Client: My target is a HigA family addiction module antidote protein from Verrucomicrobiales, possibly just one domain of it. Its sequence is MNSKSTAIPRDPLKIPKPVSNPAAAVIRDTLEHQGISQVAAAKAMNISTAQLSDIIRQRKGVSAAIAIRFQFCFGVPADFLVRLQAQHDFQKALHAKGPDIRLEVTSLVAEA

My starting nanobody, numbered sequentially like the target, is EVQLVESGGGLVQAGGSLRLSCVASGISIDDSYLAWYRQPPGNERDWVATIYRRFTFYADSVKGRFTVSRDNAKNTLYLQMNSLEPEDTATYYCWDITNNIWGQGTLVTVSS

Structure prediction before any mutation:
Amino acid sequence: MNSKSTAIPRDPLKIPKPVSNPAAAVIRDTLEHQGISQVAAAKAMNISTAQLSDIIRQRKGVSAAIAIRFQFCFGVPADFLVRLQAQHDFQKALHAKGPDIRLEVTSLVAEA
Amino acid sequence: EVQLVESGGGLVQAGGSLRLSCVASGISIDDSYLAWYRQPPGNERDWVATIYRRFTFYADSVKGRFTVSRDNAKNTLYLQMNSLEPEDTATYYCWDITNNIWGQGTLVTVSS
């Protein structure tokens, strides 16, 4: 879906609850704590401002390459970001596809 | 044996407060990346808060109402939850991201 805001009032029953991506939140809040604009951060990371904005707005995930760039620029451990992103992706997939997949697959393991 | 054990959940009225604890045994949480997640009824786990050293990060839905902290001497992670809303009803899990260990969860029910 679209932009930061809309001029049209939203029907609360039709707008899904925001899904928070902790990797994006860490990036956003780190820049805020250090007083660094997205433009300056993107330049330091050698990525486009649009790419950084998409990550912070949760339109794109945090790739390993982005996490490494962020670590070198701002000191946040890249494996921290990657693990946060991976858990986020897993939970989204479970929500979106888990029930259907459960009905489609056959377990070949004994219950533990 | 390595485990995380959450406690402090219960039934509380909207507007109320609860403090959750997550006690680690068999490992130290010193220098660990730590998080709280929650699983609302019928949904998958959603991120709530993350702590790394002195830095804390929160999902937008809980920012300003919840506070994550830890006491390394007690090997314990805390979540102080204030101004609780019915939408906060969930099983809350702690996650030691560094060691990839989850607790069993503690149920929080917020009535209107």

Where does it sit?

Consultant: On a mostly helical surface comprising target residues 18 to 33 and 75 to 95, contacted by both the CDR loops and the framework. Every structure and binding effect here is computed, and however plausible, none is measured.

Client: Should the binder replacement R53N bind worse than the starting design?

Consultant: No, it is predicted to bind better and becomes the running best. Neither arginine nor asparagine at this CDR2 position keeps a steady hold on the target, so the contacts leave the gain unexplained.

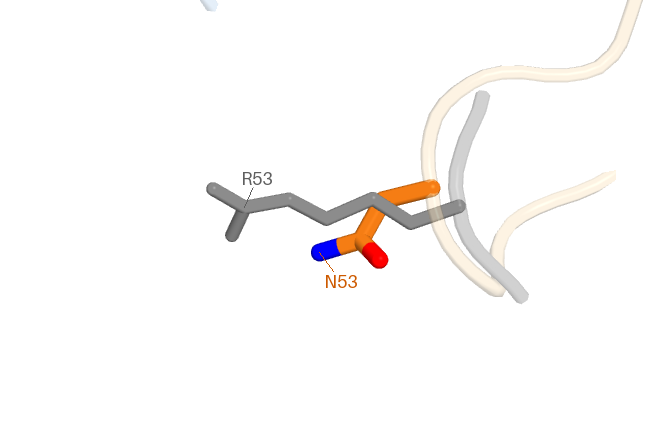
R53N, with old side chains gray and new ones orange; target residues, blue in these close-ups, are too distant to appear here. These views use one predicted model apiece and draw its polar contacts as dashes; some don't hold up in repeat predictions, and the text doesn't count them.

Client: Does W95Q make the association less stable?

Consultant: Yes, far less stable in the prediction. The CDR3 tryptophan rests against target Q87, which glutamine only grazes. Binder D46 gains a hydrogen bond to the backbone of target S20, but binder Y33 and I97 lose contacts, suggesting the large ring also supports its neighbors.

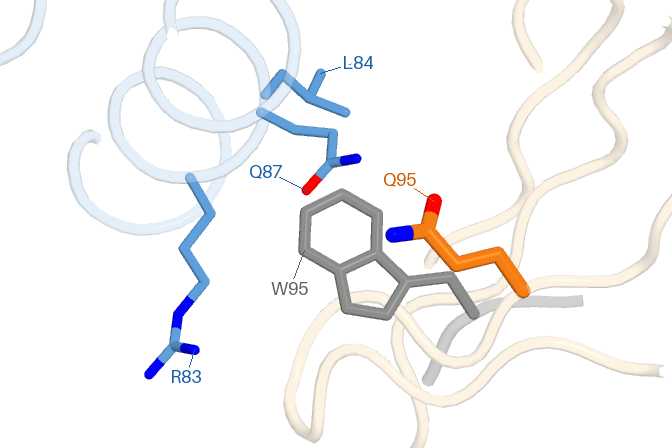
W95Q beside target R83, L84 and Q87.

Client: How do you rate Y33V for affinity?

Consultant: Strongly negative, by prediction. The CDR1 tyrosine lies against target P77, D79 and F80 and hydrogen bonds to D79. Valine is short and cannot supply that bond, which may be why no reliable pose emerges.

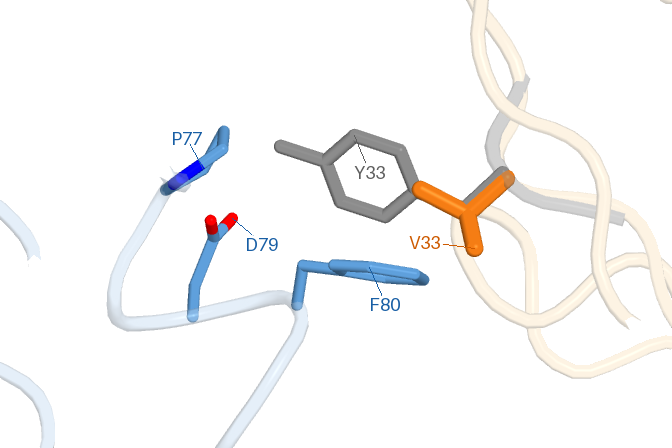
Y33V laid onto the earlier pose, with target P77, D79 and F80.

Client: Would Y33S+W95F+I97V compromise the binder's hold?

Consultant: Yes, the predicted hold weakens. Serine keeps only target F80, and phenylalanine still meets Q87. In CDR3, valine touches target L84 instead of R83, which isoleucine both packs against and hydrogen bonds through its backbone. No single replacement can take the blame.

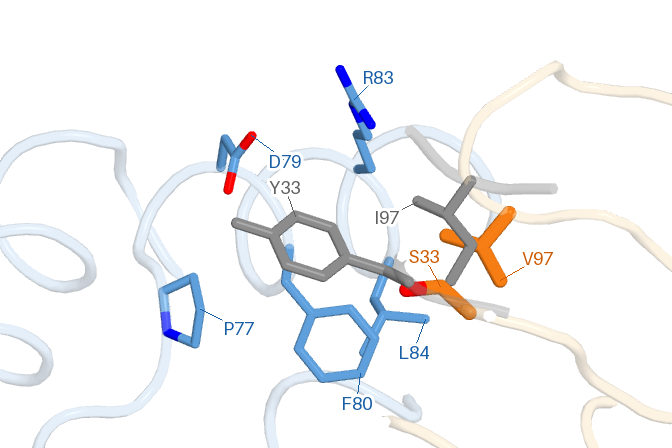
Y33S and I97V near target D79, F80, R83 and L84.

Client: Should I97F bind worse than the running best?

Consultant: Yes, it is expected to bind far worse. The ring reaches target F80 and R83, but the backbone hydrogen bonds from binder positions 97 and 98 to R83 disappear, as does binder Y33's bond to target D79. The extra bulk probably shifts the loop.

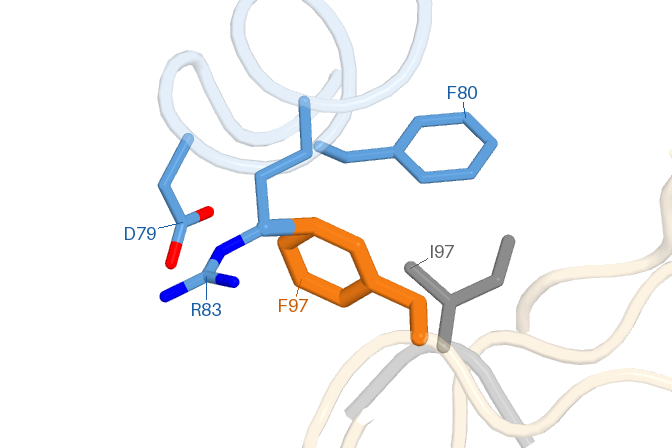
I97F with target D79, F80 and R83, the old binder laid onto the new pose.

Client: Is the complex less stable with S28I?

Consultant: No, predicted stability is about the same, so the serine stays. Neither side chain at this CDR1 position has a lasting target contact.

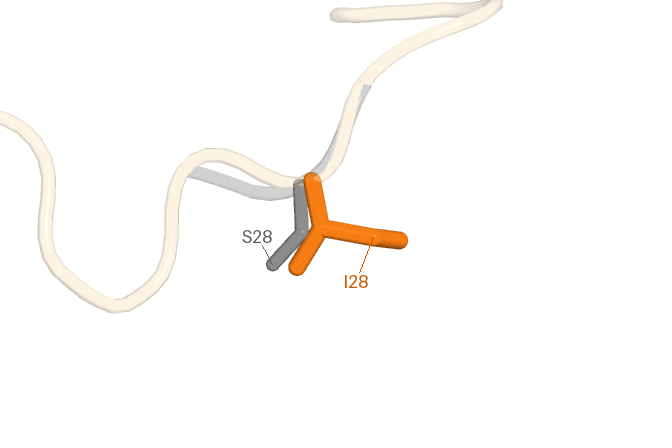
S28I, the old binder laid onto the new pose, with no target residue close enough to draw.

Client: Is Y33D+W95N+I97S positive, negative or null for affinity?

Consultant: Very negative, the prediction says. Aspartate touches target F80 and forms a salt bridge with R83, but asparagine and serine only skim Q87 and R83. Binder Y37 also leaves Q87, and binder T98 loses its backbone bond. The new charge pair apparently cannot repay so much lost packing.

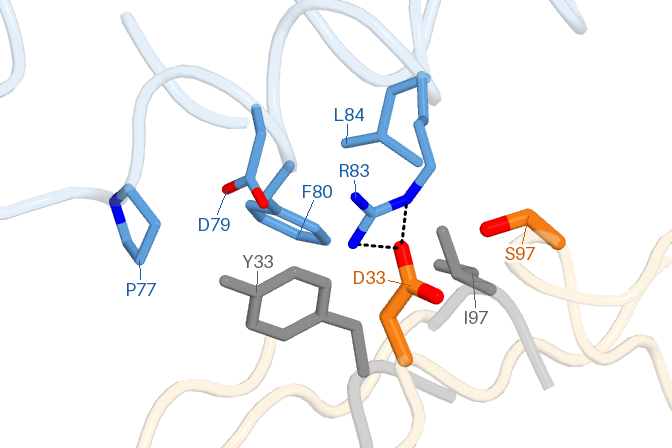
Y33D and I97S near target D79, F80 and R83.

Client: Would Y33F loosen the hold?

Consultant: Yes, severely in the model, which finds no dependable pose. Phenylalanine keeps the ring and lacks only the hydroxyl, so tyrosine's hydrogen bond to target D79 probably matters.

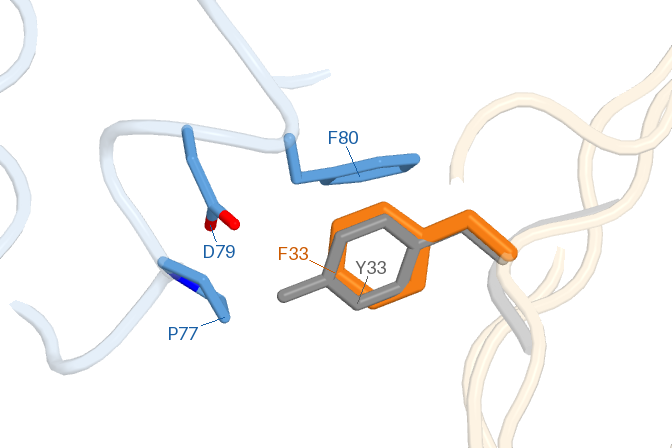
Y33F laid onto the earlier pose, with target P77, D79 and F80.

Client: Should I expect poorer binding from F57M?

Consultant: Yes, predicted binding is much poorer. The CDR2 phenylalanine lies on target V26 and D29, whereas the methionine variant cannot be placed with confidence. A flexible chain may be a poor substitute for a flat ring on this helix.

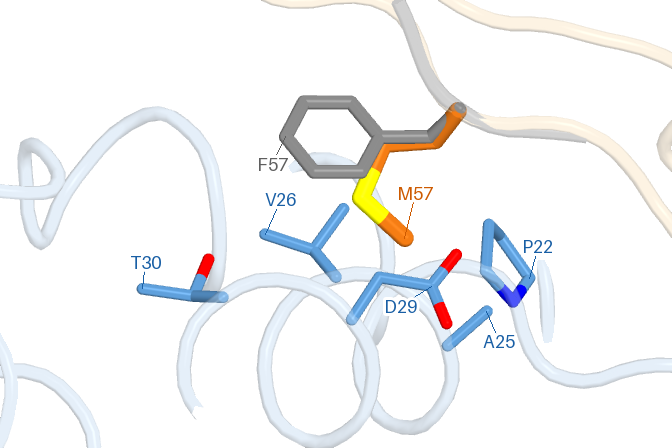
F57M laid onto the earlier pose, near target A25, V26 and D29.

Client: Does Y33H destabilize the association?

Consultant: Yes, the computed association is less stable. Histidine keeps target F80 but loses P77 and D79, and binder E44's new contact with target L94 does not compensate. Though polar, the shorter side chain seems unable to reach the aspartate.

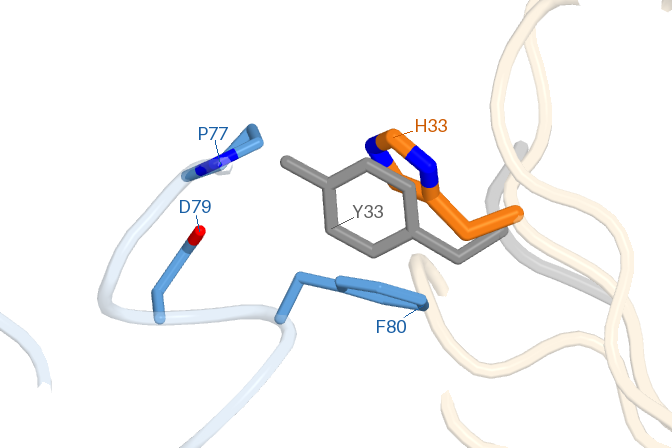
Y33H beside target P77, D79 and F80.

Client: What rating does I97W get?

Consultant: Strongly negative for predicted affinity. Isoleucine fits against target R83, while tryptophan yields no trustworthy pose. Together with the phenylalanine result, this suggests too little room for an aromatic ring.

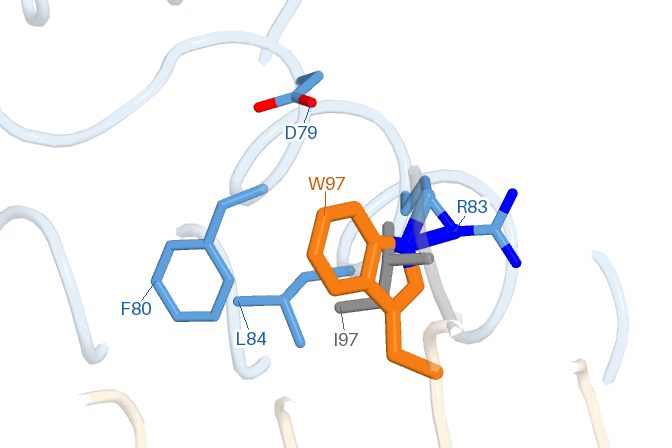
I97W among target D79, F80, R83 and L84.

Client: Is T98I likely to compromise the hold?

Consultant: Yes, a weaker hold is predicted. This CDR3 threonine bonds to target R83 through its backbone, while isoleucine merely brushes D79 and R83. The hydrogen bonds from binder Y33 and I97 go too. A larger, nonpolar group may disturb this charged patch.

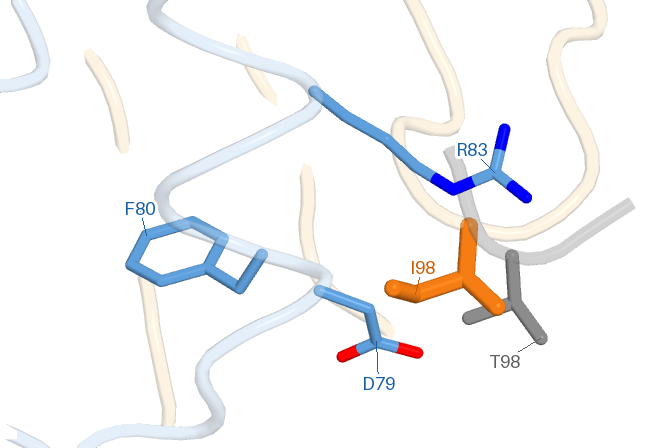
T98I beside target D79, F80 and R83.

Client: Should Y33D+Y52L+A59G bind worse than the running best?

Consultant: Yes, far worse by prediction. In CDR2, leucine preserves tyrosine's contacts with target P77 and F80, and glycine, like alanine, hardly meets S20. Aspartate keeps only F80, and binder T98 loses its bond to R83. An acid near target D79 is a plausible culprit, but this round does not isolate it.

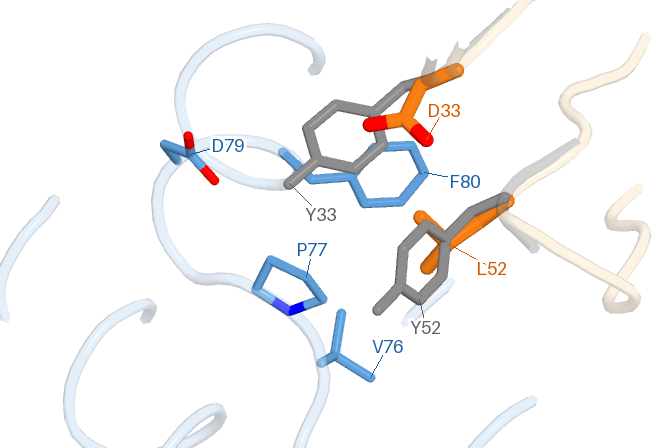
Y52L and Y33D near target P77, D79 and F80.

Client: Does T98L make the association less stable?

Consultant: Yes, the model has it less stable. Leucine gains packing against target D79 and F80, yet the same hydrogen bonds vanish as with isoleucine. Added hydrophobic contact seems a poor trade for that network.

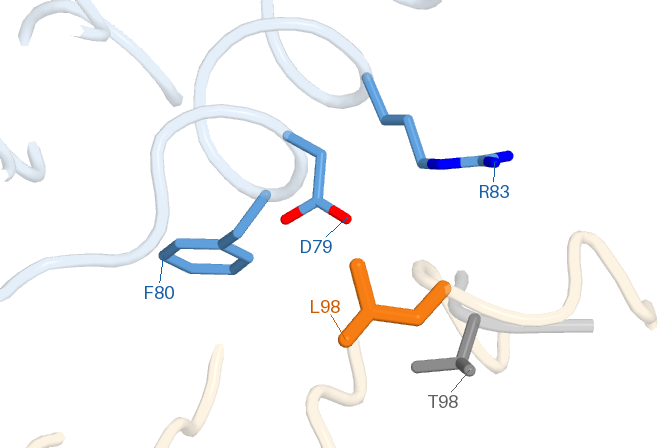
T98L beside target D79, F80 and R83.

Client: How would you rate W95Y?

Consultant: Sharply negative for computed affinity. Tyrosine still lies against target Q87 and even hydrogen bonds to it. As with glutamine, however, binder D46 gains its bond to target S20, binder Y33 loses packing on target P77 and D79, and binder I97 loses its bond to R83. Tryptophan's shape probably helps seat the whole interface.

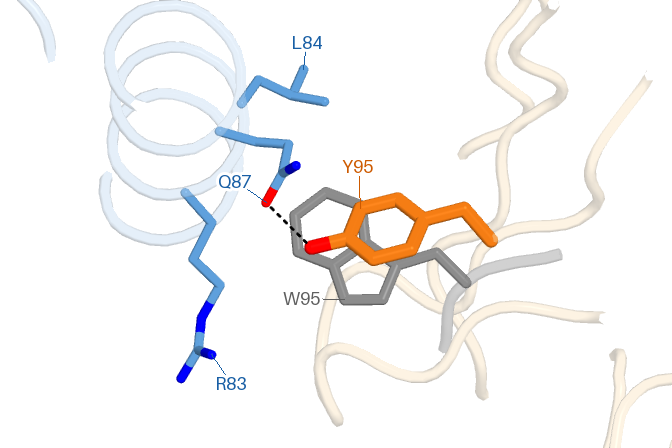
W95Y beside target R83, L84 and Q87.

Client: Would T50E+Y52S+F57M weaken the hold?

Consultant: Yes, greatly, and the prediction settles on no clear pose. These CDR2 replacements put a charge where threonine grazes target V26, F80 and L84, and remove the rings covering P77, F80 and V26. F57M is very damaging alone, so the other two cannot be judged.

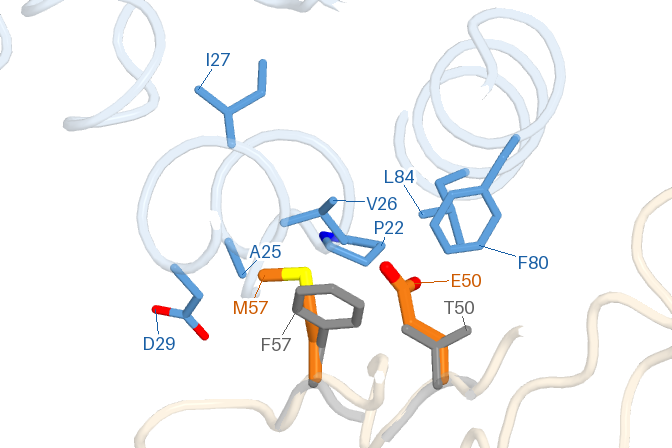
F57M and T50E laid onto the earlier pose, near target V26, D29, F80 and L84.

Client: Should F55R bind worse than the running best?

Consultant: No, it is predicted to bind better, and it joins R53N in the running best. The CDR2 phenylalanine has no steady partner, while arginine just reaches target T30. A long polar side chain may suit this edge better, though so faint a contact explains little.

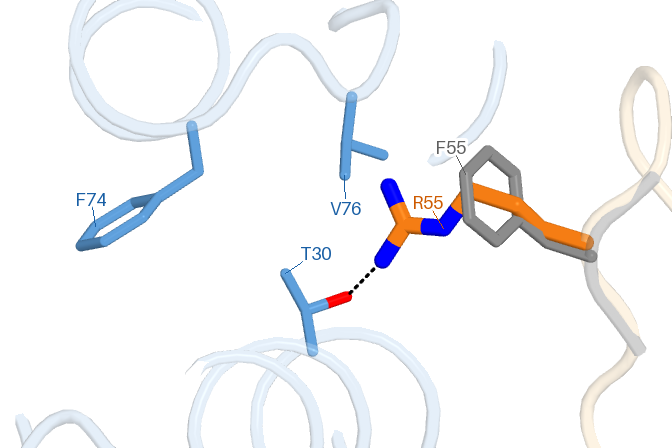
F55R near target T30, F74 and V76.

Client: Does I97L cost any stability?

Consultant: Yes, the predicted association is less stable. Leucine retains the backbone bond to target R83 but packs against F80 and L84 instead. Since the two side chains are the same size, the position of the branch probably matters.

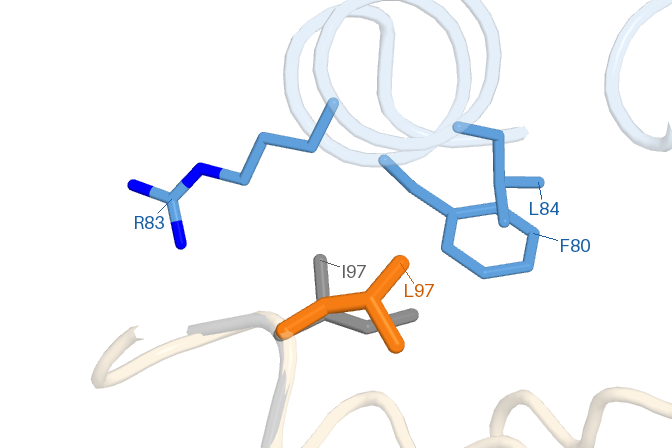
I97L beside target F80, R83 and L84.

Client: Is Y33R+T98D+N100D positive, negative or null?

Consultant: Positive for predicted affinity, and all three are kept. Arginine gives up target P77, retains F80 and turns the hydrogen bond with D79 into a salt bridge. Binder D98 swaps a backbone bond for a salt bridge with target R83, while D100, in CDR3, barely reaches Q87. R33 and D98 each also sit near a like charge, but their pairings probably outweigh that.

Elsewhere, binder W47 gains target N21 and binder D60 gains P18 and V19, while binder E44, R45 and I97 lose hydrogen bonds. No one replacement can be credited.

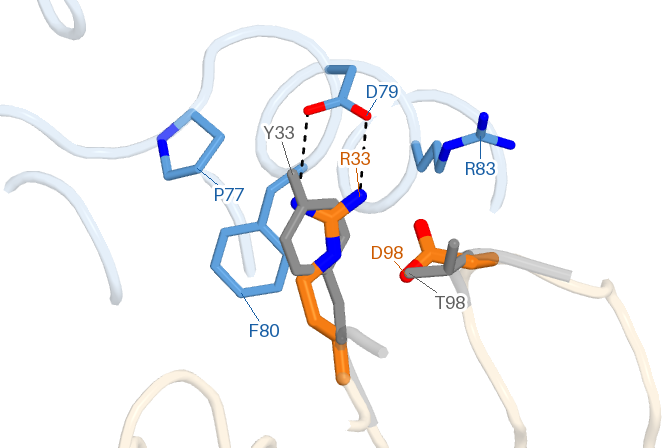
Y33R and T98D with target P77, D79, F80 and R83.

Client: Which design is best overall?

Consultant: The one carrying Y33R+R53N+F55R+T98D+N100D, predicted to bind far better than the start, with a confidently modelled interface. In it, binder R55 hydrogen bonds to target T30 and rests against H33. Its sequence is EVQLVESGGGLVQAGGSLRLSCVASGISIDDSRLAWYRQPPGNERDWVATIYNRRTFYADSVKGRFTVSRDNAKNTLYLQMNSLEPEDTATYYCWDIDNDIWGQGTLVTVSS

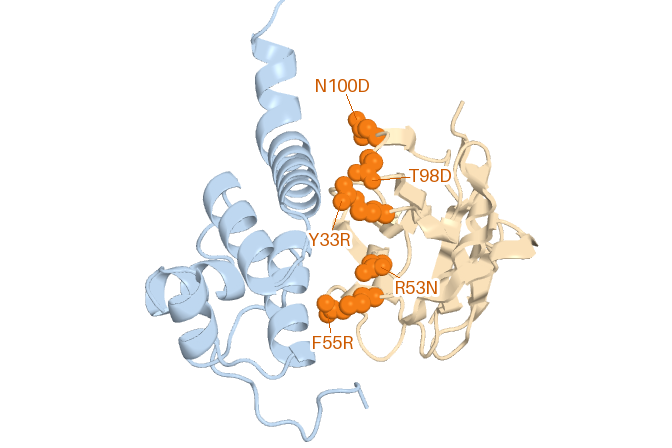
The final complex, target pale blue and binder pale orange, with side chains that differ from the start as orange spheres.

Client: So what does this target want from a binder?

Consultant: The predictions favor polar partners for target D79 and R83, surrounded by well-fitted packing. Binder position 33 does well with a long hydrogen bond donor that reaches D79 while covering F80: tyrosine, or arginine in combination with D98 and D100. They favor tryptophan at 95 against target Q87, isoleucine at 97 against R83, phenylalanine at 57 over V26, and the polar N53 and R55.

Other binder contacts persist without being tested singly: Y52 on target P77 and F80, W47 on the stretch from S20 to A25, Y37 and W102 on Q87, and salt bridges from D60 and K63 to R28 and D29.

The predictions disfavor short or nonpolar side chains at binder position 33, smaller ones at 95, aromatic rings or leucine at 97, larger hydrophobic ones at 98, and methionine at 57. A new local contact seldom pays here when it unsettles the neighboring ones.